# Designing a minibinder against CheW

The target is the bacterial chemotaxis protein CheW: MAESQTDPAGGNTPPLQVVSFRLFNEVYALDILYVQEIIRMLPVTHVPRAAEWIAGVINLRGQIIPLIRLASRLGLDVEQPGRNTRFMIVRGRDQGLGLIVDEVLEVLRLSPQVLEPPPSHLAHRDYIQAVSKQERGLVIVLDPQKILYHPSRHEALQEAL

The starting design is a 63-residue minibinder: SAIEEIKKFKKKLKKKFKNSDDDDDKEVEKFVKKMIKLIQENKIDEKTVKYVFKFLDKYVLNP

This is the structural model for those sequences.
């Protein structure tokens, strides 16, 4: 029974709806509008010599989608896959991207009042849109555009030349 | 064609690892074979193949 009776911020900025999920011992979240679907593990085609955070390519209903170990991408400890492991398919304009997460949790409705900028000391803050202090701990809201389109070191070098 | 995109990616991988050992070449060949089979069996369109391999190119060939 999740009911919000009064929302004093509702007139100016609507609440952010996010899918929360666990990476190791931390709780992350992603704007639900970017989450296309959540699936159980599928066979993964390994890409040789890829960065450690690239898990490979999956075949989802006849389409190929790159799959990343989100925890590894964020510099976190990587948990061994288990019964709760899910692939979250995140949708951009022209591409899908699969994110391996350790467990999908709940949909949260985060009012602007509980959203704070990421602390400056967080190593992976470049990917973070906001943080939110919840009763059971911190929820770290990721920026879907940074997840989908983060420029590579290769691309930055080409721009400088 | 979709298959030509994969062959271009294969050439980039092999060029980056010129003078690599036989195990590296075997892994590249296995990957290429698997991807060609997936694309042919599912008739995946050229735009999708280009997009996926452009994504991989960004992050596999990283110095």

The binder's second helix lies across CheW's Thr45–Pro48 loop and strand residues Val57 and Ile64, with target Arg49 at one end and Gly62 at the other. Its third helix covers target Trp53, Ile54, Pro66 and the Asp94–Gln95 loop. All structures and outcomes here are computed, and none has been confirmed by experiment. Replacements are always in the binder, and each mutant is compared with the working design, the best so far.

1. The Glu27→Lys mutant shows better predicted binding. Glutamate grazes target His46 and Pro48, and lysine only Pro48, so local contacts do not explain the gain. Elsewhere, binder Asp45 forms a backbone hydrogen bond with target Gly62, while binder Thr48 packs against target Gln63 and hydrogen-bonds to the Ile64 backbone. Lys27 is kept.

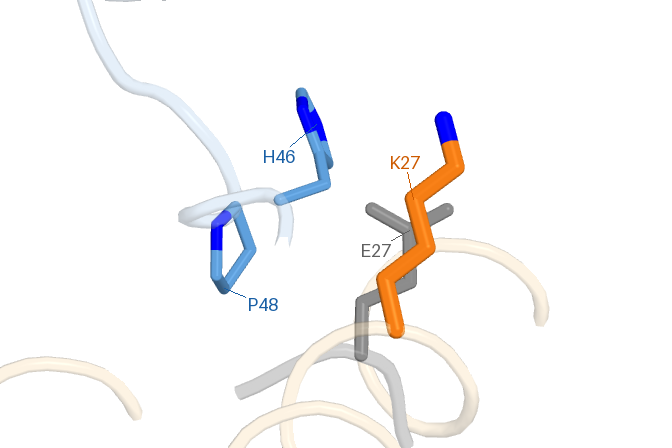
Glu27→Lys near target His46 and Pro48, with the old side chain gray, the new one orange and target residues blue. Throughout, dashed lines are the polar contacts of just the one model drawn; a bond that most other predictions lack is treated as absent in the text.

2. With Tyr59→Phe, binding is expected to decrease. Tyrosine rests against target Trp53 and Leu157, phenylalanine against Trp53 and Ile54. The new contacts of binder Asp45 and Thr48 also disappear. The missing hydroxyl may help position the ring at this partly polar edge.

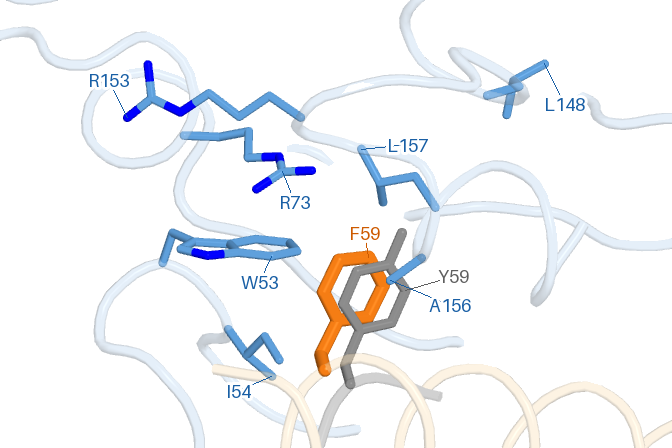
Tyr59→Phe among target Trp53, Ile54 and Leu157.

3. Incorporating Lys34→Asn/Lys43→Glu is predicted to reduce affinity. The shorter Asn34 hardly reaches target Thr45, where lysine packs, and Glu43 gives up a faint contact with target Gly62. The binder's Asp45 and Thr48 contacts go too. Either replacement could be responsible.

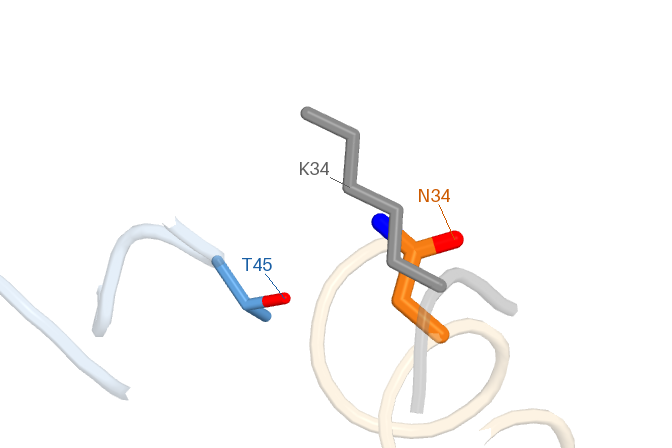
Lys34→Asn beside target Thr45.

4. The Leu38→Ile mutant shows essentially unchanged predicted binding and is not kept. Leucine brushes target Thr45, Asn59 and Ile64, whereas isoleucine settles against Asn59. Added packing, including binder Met35 and Ile39 against target Ile64, may offset another loss of the Asp45 and Thr48 contacts.

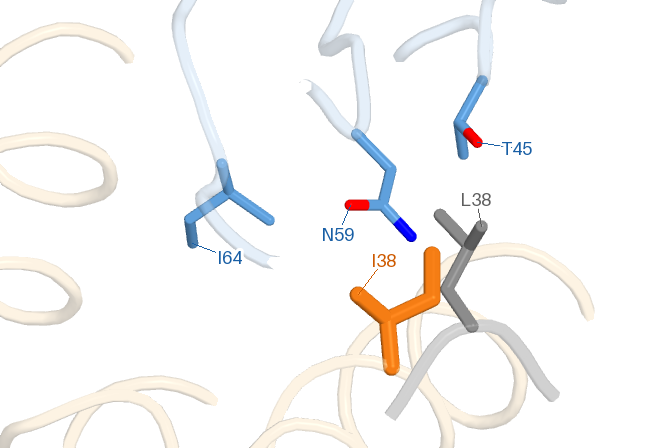
Leu38→Ile with target Thr45, Asn59 and Ile64.

5. With Phe31→Ile/Val49→Tyr, binding is expected to fall sharply, and no reliable complex emerges. In the working design, Phe31 spans target Thr45, Val47 and Pro48, while Val49 skims target Ile64. Losing the broad ring or crowding in a tyrosine could each disturb the fit.

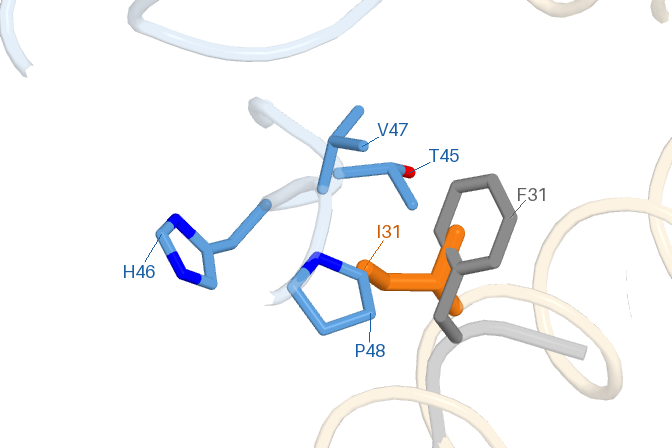
Phe31→Ile, laid onto the working design's pose, with target Thr45, His46, Val47 and Pro48.

6. Asp24→Asn is predicted to reduce affinity severely. Aspartate forms a salt bridge with target Arg49, and with asparagine the binder cannot be placed confidently. The two side chains are similar in size, which suggests that the negative charge is what matters.

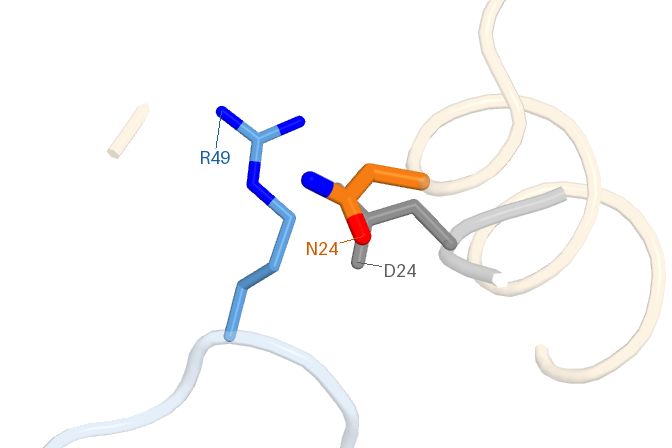
Asp24→Asn facing target Arg49.

7. The Phe9→Val mutant shows far poorer predicted binding, with no dependable placement on CheW. Phenylalanine makes only glancing contact with target Val47, too little to explain this. Its bulk may instead support the packing between the binder's helices.

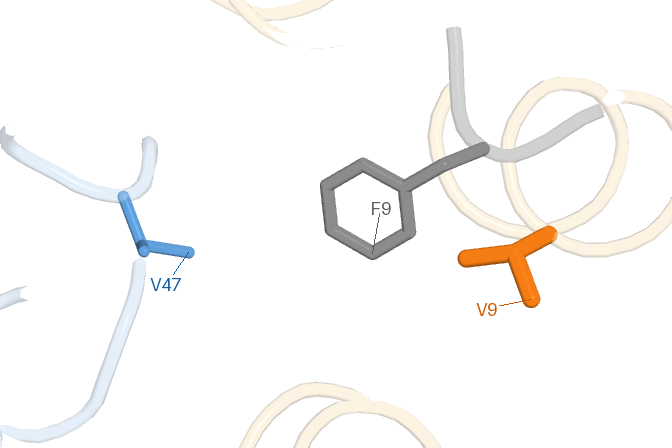
Phe9→Val near target Val47.

8. With Met35→Leu, binding is expected to drop steeply. Methionine packs against target Val57, but the mutant has no convincing bound arrangement. Both are hydrophobic, so shape is the likely issue: a flexible, unbranched chain may fit where branched leucine cannot.

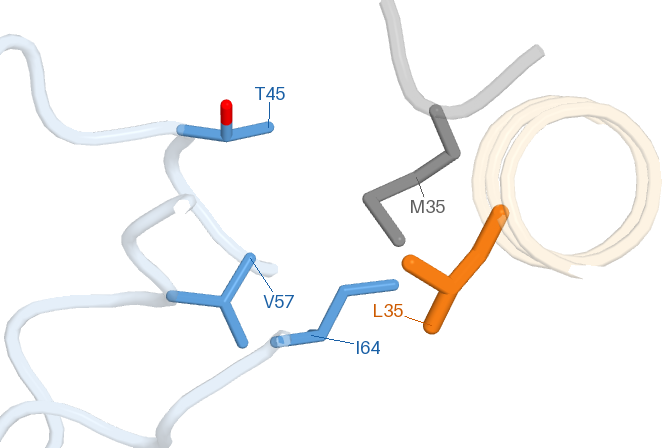
Met35→Leu among target Thr45, Val57 and Ile64.

9. Incorporating Tyr51→Met is predicted to lower affinity greatly. Methionine still lies against target Asp94 and Gln95, as tyrosine does, but binder Asp45 and Thr48 lose their contacts. Mutant 4 tolerates that loss, so the flat, rigid ring probably contributes something of its own.

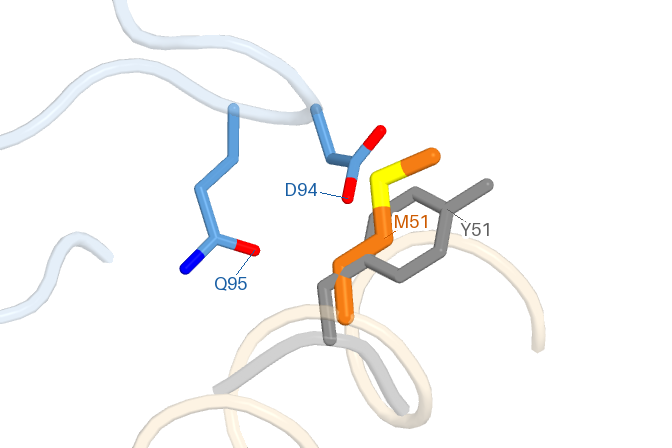
Tyr51→Met against target Asp94 and Gln95.

10. The Leu56→Ser/Tyr59→Trp mutant shows much weaker predicted binding and no trustworthy pose. Small, polar serine replaces a leucine that covers target Val47, while tryptophan enlarges the ring beside target Trp53 and Leu157. Their effects cannot be separated.

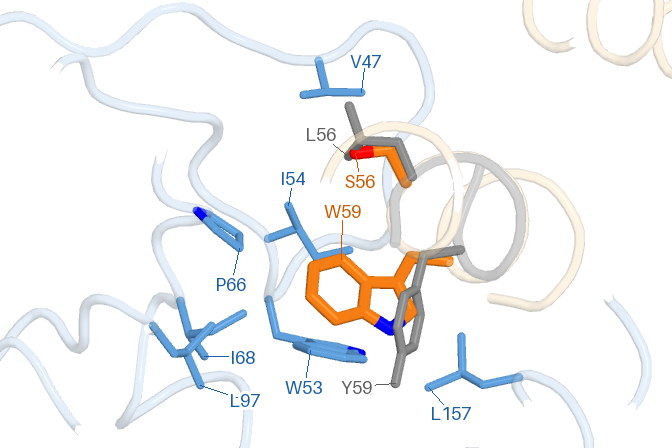
Leu56→Ser/Tyr59→Trp with target Val47, Trp53, Ile54 and Leu157.

11. With Phe55→Trp, binding is expected to increase. Tryptophan retains phenylalanine's contacts with target Trp53, Ile54 and Pro66, extends to Ile68, Leu97 and Tyr149, and hydrogen-bonds to the Leu148 backbone. The larger ring appears to fill this hydrophobic pocket better while supplying an NH donor that phenylalanine lacks. Trp55 joins Lys27 in the working design.

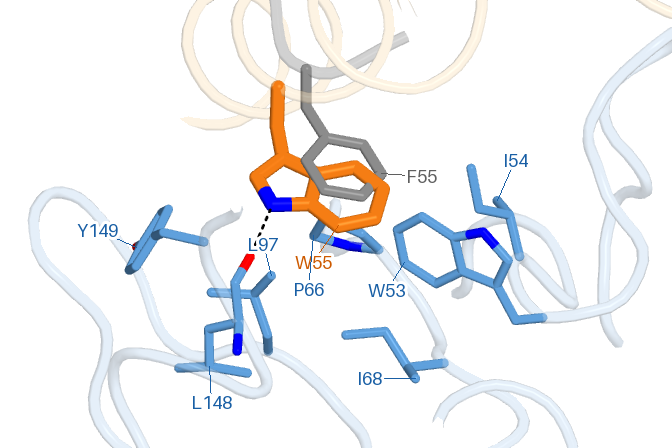
Phe55→Trp among target Trp53, Ile54, Pro66, Ile68, Leu97, Leu148 and Tyr149.

12. Met35→Leu/Leu56→Met is predicted to cut affinity drastically, leaving the binder's position uncertain. In the working design, Met35 packs against target Thr45 and Val57, and Leu56 against Val47. Leu35 alone has a similar effect in mutant 8, so this says little about Met56.

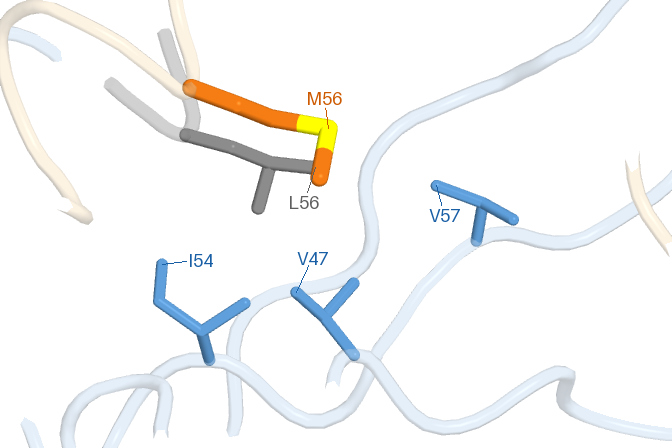
Leu56→Met near target Val47, Ile54 and Val57.

13. The Ser20→Thr/Phe31→Asn mutant shows far poorer predicted binding, without a credible complex. Ser20 only grazes target Arg49, whereas Phe31 covers target Thr45, Val47 and Pro48. Losing that ring is the likelier cause and would agree with mutant 5, though neither mutant isolates it.

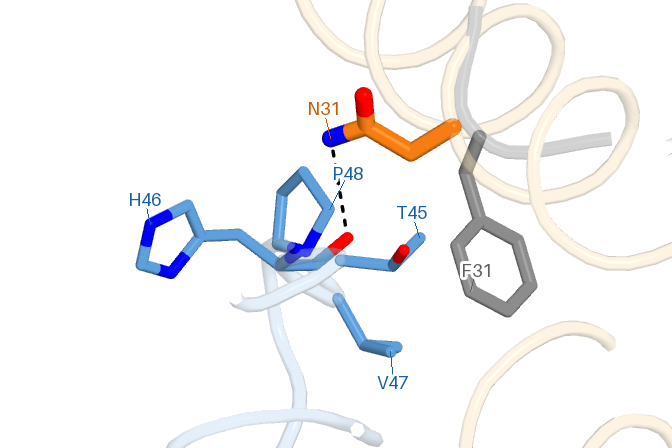
Phe31→Asn over target Thr45, His46, Val47 and Pro48.

14. With Phe17→Leu, binding is expected to weaken greatly, and no reliable pose remains. Phenylalanine packs against target Arg49. An aromatic face can attract arginine's positive charge in a way that leucine cannot, which may account for the loss.

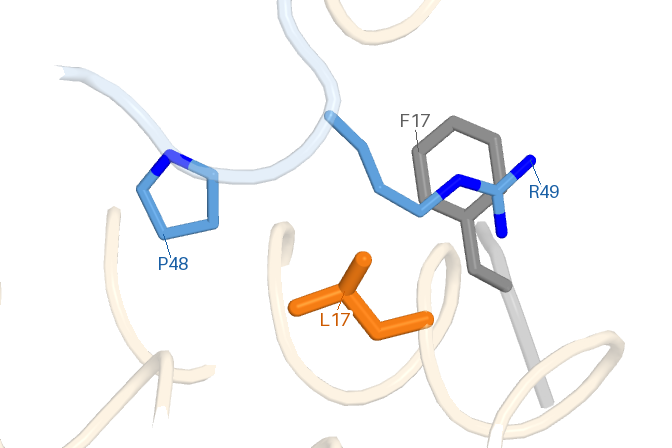
Phe17→Leu beside target Pro48 and Arg49.

15. Incorporating Met35→Gln/Asn42→Ser is predicted to reduce affinity. Gln35 loses methionine's hold on target Val57 and only skims Thr45 and Ile64, while Ser42 drops a light contact with target Asn59. Binder Lys34 gains a hydrogen bond to target Thr45, but binder Ile44 and Thr48 stop packing against Ile64. Glutamine's polar tip may suit this patch poorly, although Ser42 could contribute.

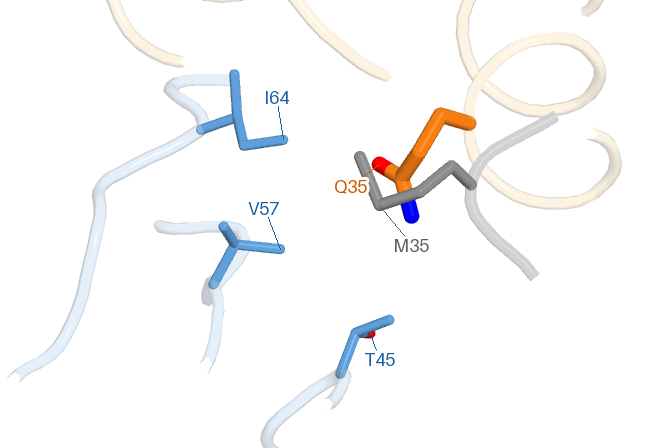
Met35→Gln among target Thr45, Val57 and Ile64.

16. The Val52→Ala/Leu61→Ile mutant shows better predicted binding. Alanine keeps valine's contacts with target Ile64 and Pro66 but loses Ile65, and position 61 makes no lasting target contact before or after. Binder Thr48 gains packing and a backbone hydrogen bond with target Gln95. A smaller residue 52 may let the helix settle closer, but Ile61 could act indirectly. Both are kept.

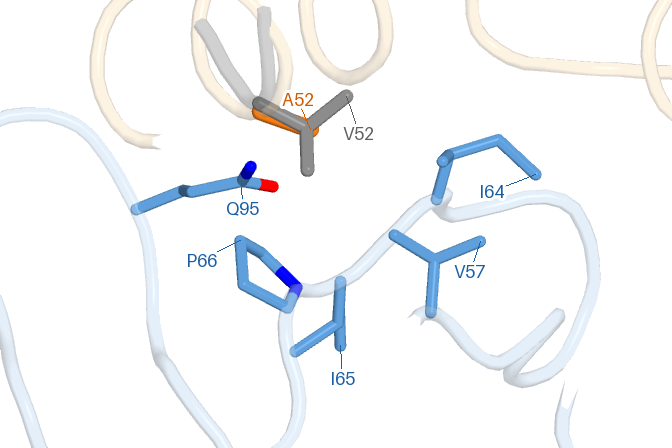
Val52→Ala near target Ile64, Ile65, Pro66 and Gln95.

17. With Tyr51→Arg, binding is expected to decrease sharply. Tyrosine lies against target Asp94 and Gln95. Arginine could in principle pair with Asp94, yet no confident complex forms. As with methionine in mutant 9, a flexible chain seems a poor substitute for the ring.

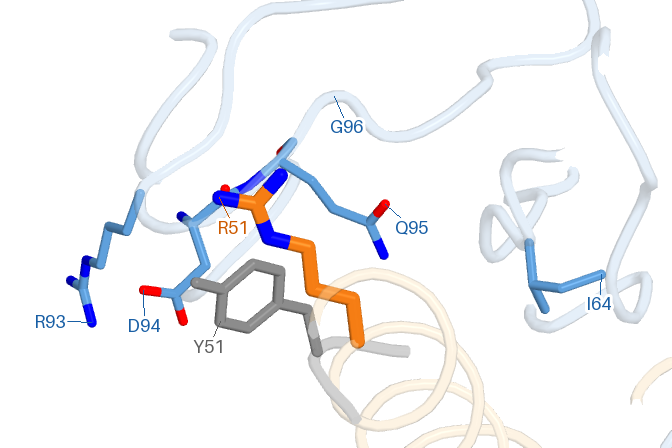
Tyr51→Arg, laid onto the working design's pose, with target Arg93, Asp94 and Gln95.

The best design overall is mutant 16, which carries Glu27→Lys/Val52→Ala/Phe55→Trp/Leu61→Ile. Its interface is modelled with confidence, and it is predicted to bind far better than the starting design.

Its sequence is: SAIEEIKKFKKKLKKKFKNSDDDDDKKVEKFVKKMIKLIQENKIDEKTVKYAFKWLDKYVINP

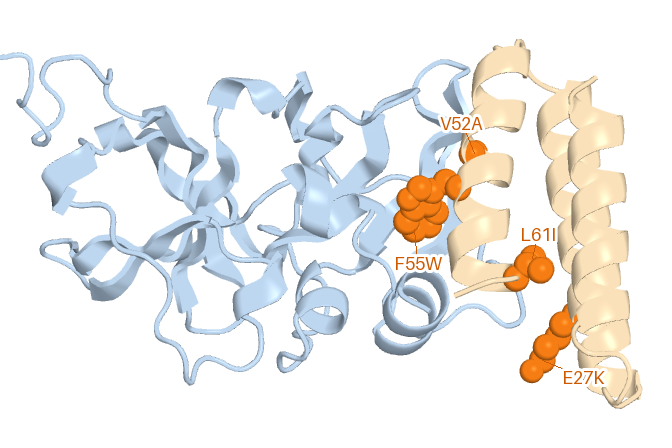
The final complex, with CheW pale blue, the binder pale orange and side chains that differ from the start as orange spheres.

The predictions favor a binder that covers CheW's hydrophobic surface with well-matched shapes and secures the edges with polar contacts. Binder position 55 is best served by tryptophan, which fills the pocket around target Trp53, Ile54 and Pro66 and bonds to the Leu148 backbone. Target Arg49 calls for an acid at binder position 24 and an aromatic ring at 17. Tyrosine is preferred at 51, against target Asp94 and Gln95, and at 59, beside target Trp53. Methionine suits position 35 over target Val57, and Phe9 is worth preserving, possibly for the binder's own fold.

The final model also has binder Asp45 and Thr48 hydrogen-bonded to the target backbone at Gly62 and Ile64, and Lys27 is favored although it hardly touches CheW. Paired replacements give more tentative support to Phe31 and Leu56 over the target's Val47 loop, and to alanine at 52 together with Ile61. Position 38 accepts leucine or isoleucine.

The changes to avoid are neutralizing Asp24, putting leucine at 35, removing the Tyr59 hydroxyl, and trading the rings at 9, 17 or 51 for nonaromatic side chains. On this surface, even replacements that look conservative can be predicted to cost much of the binding.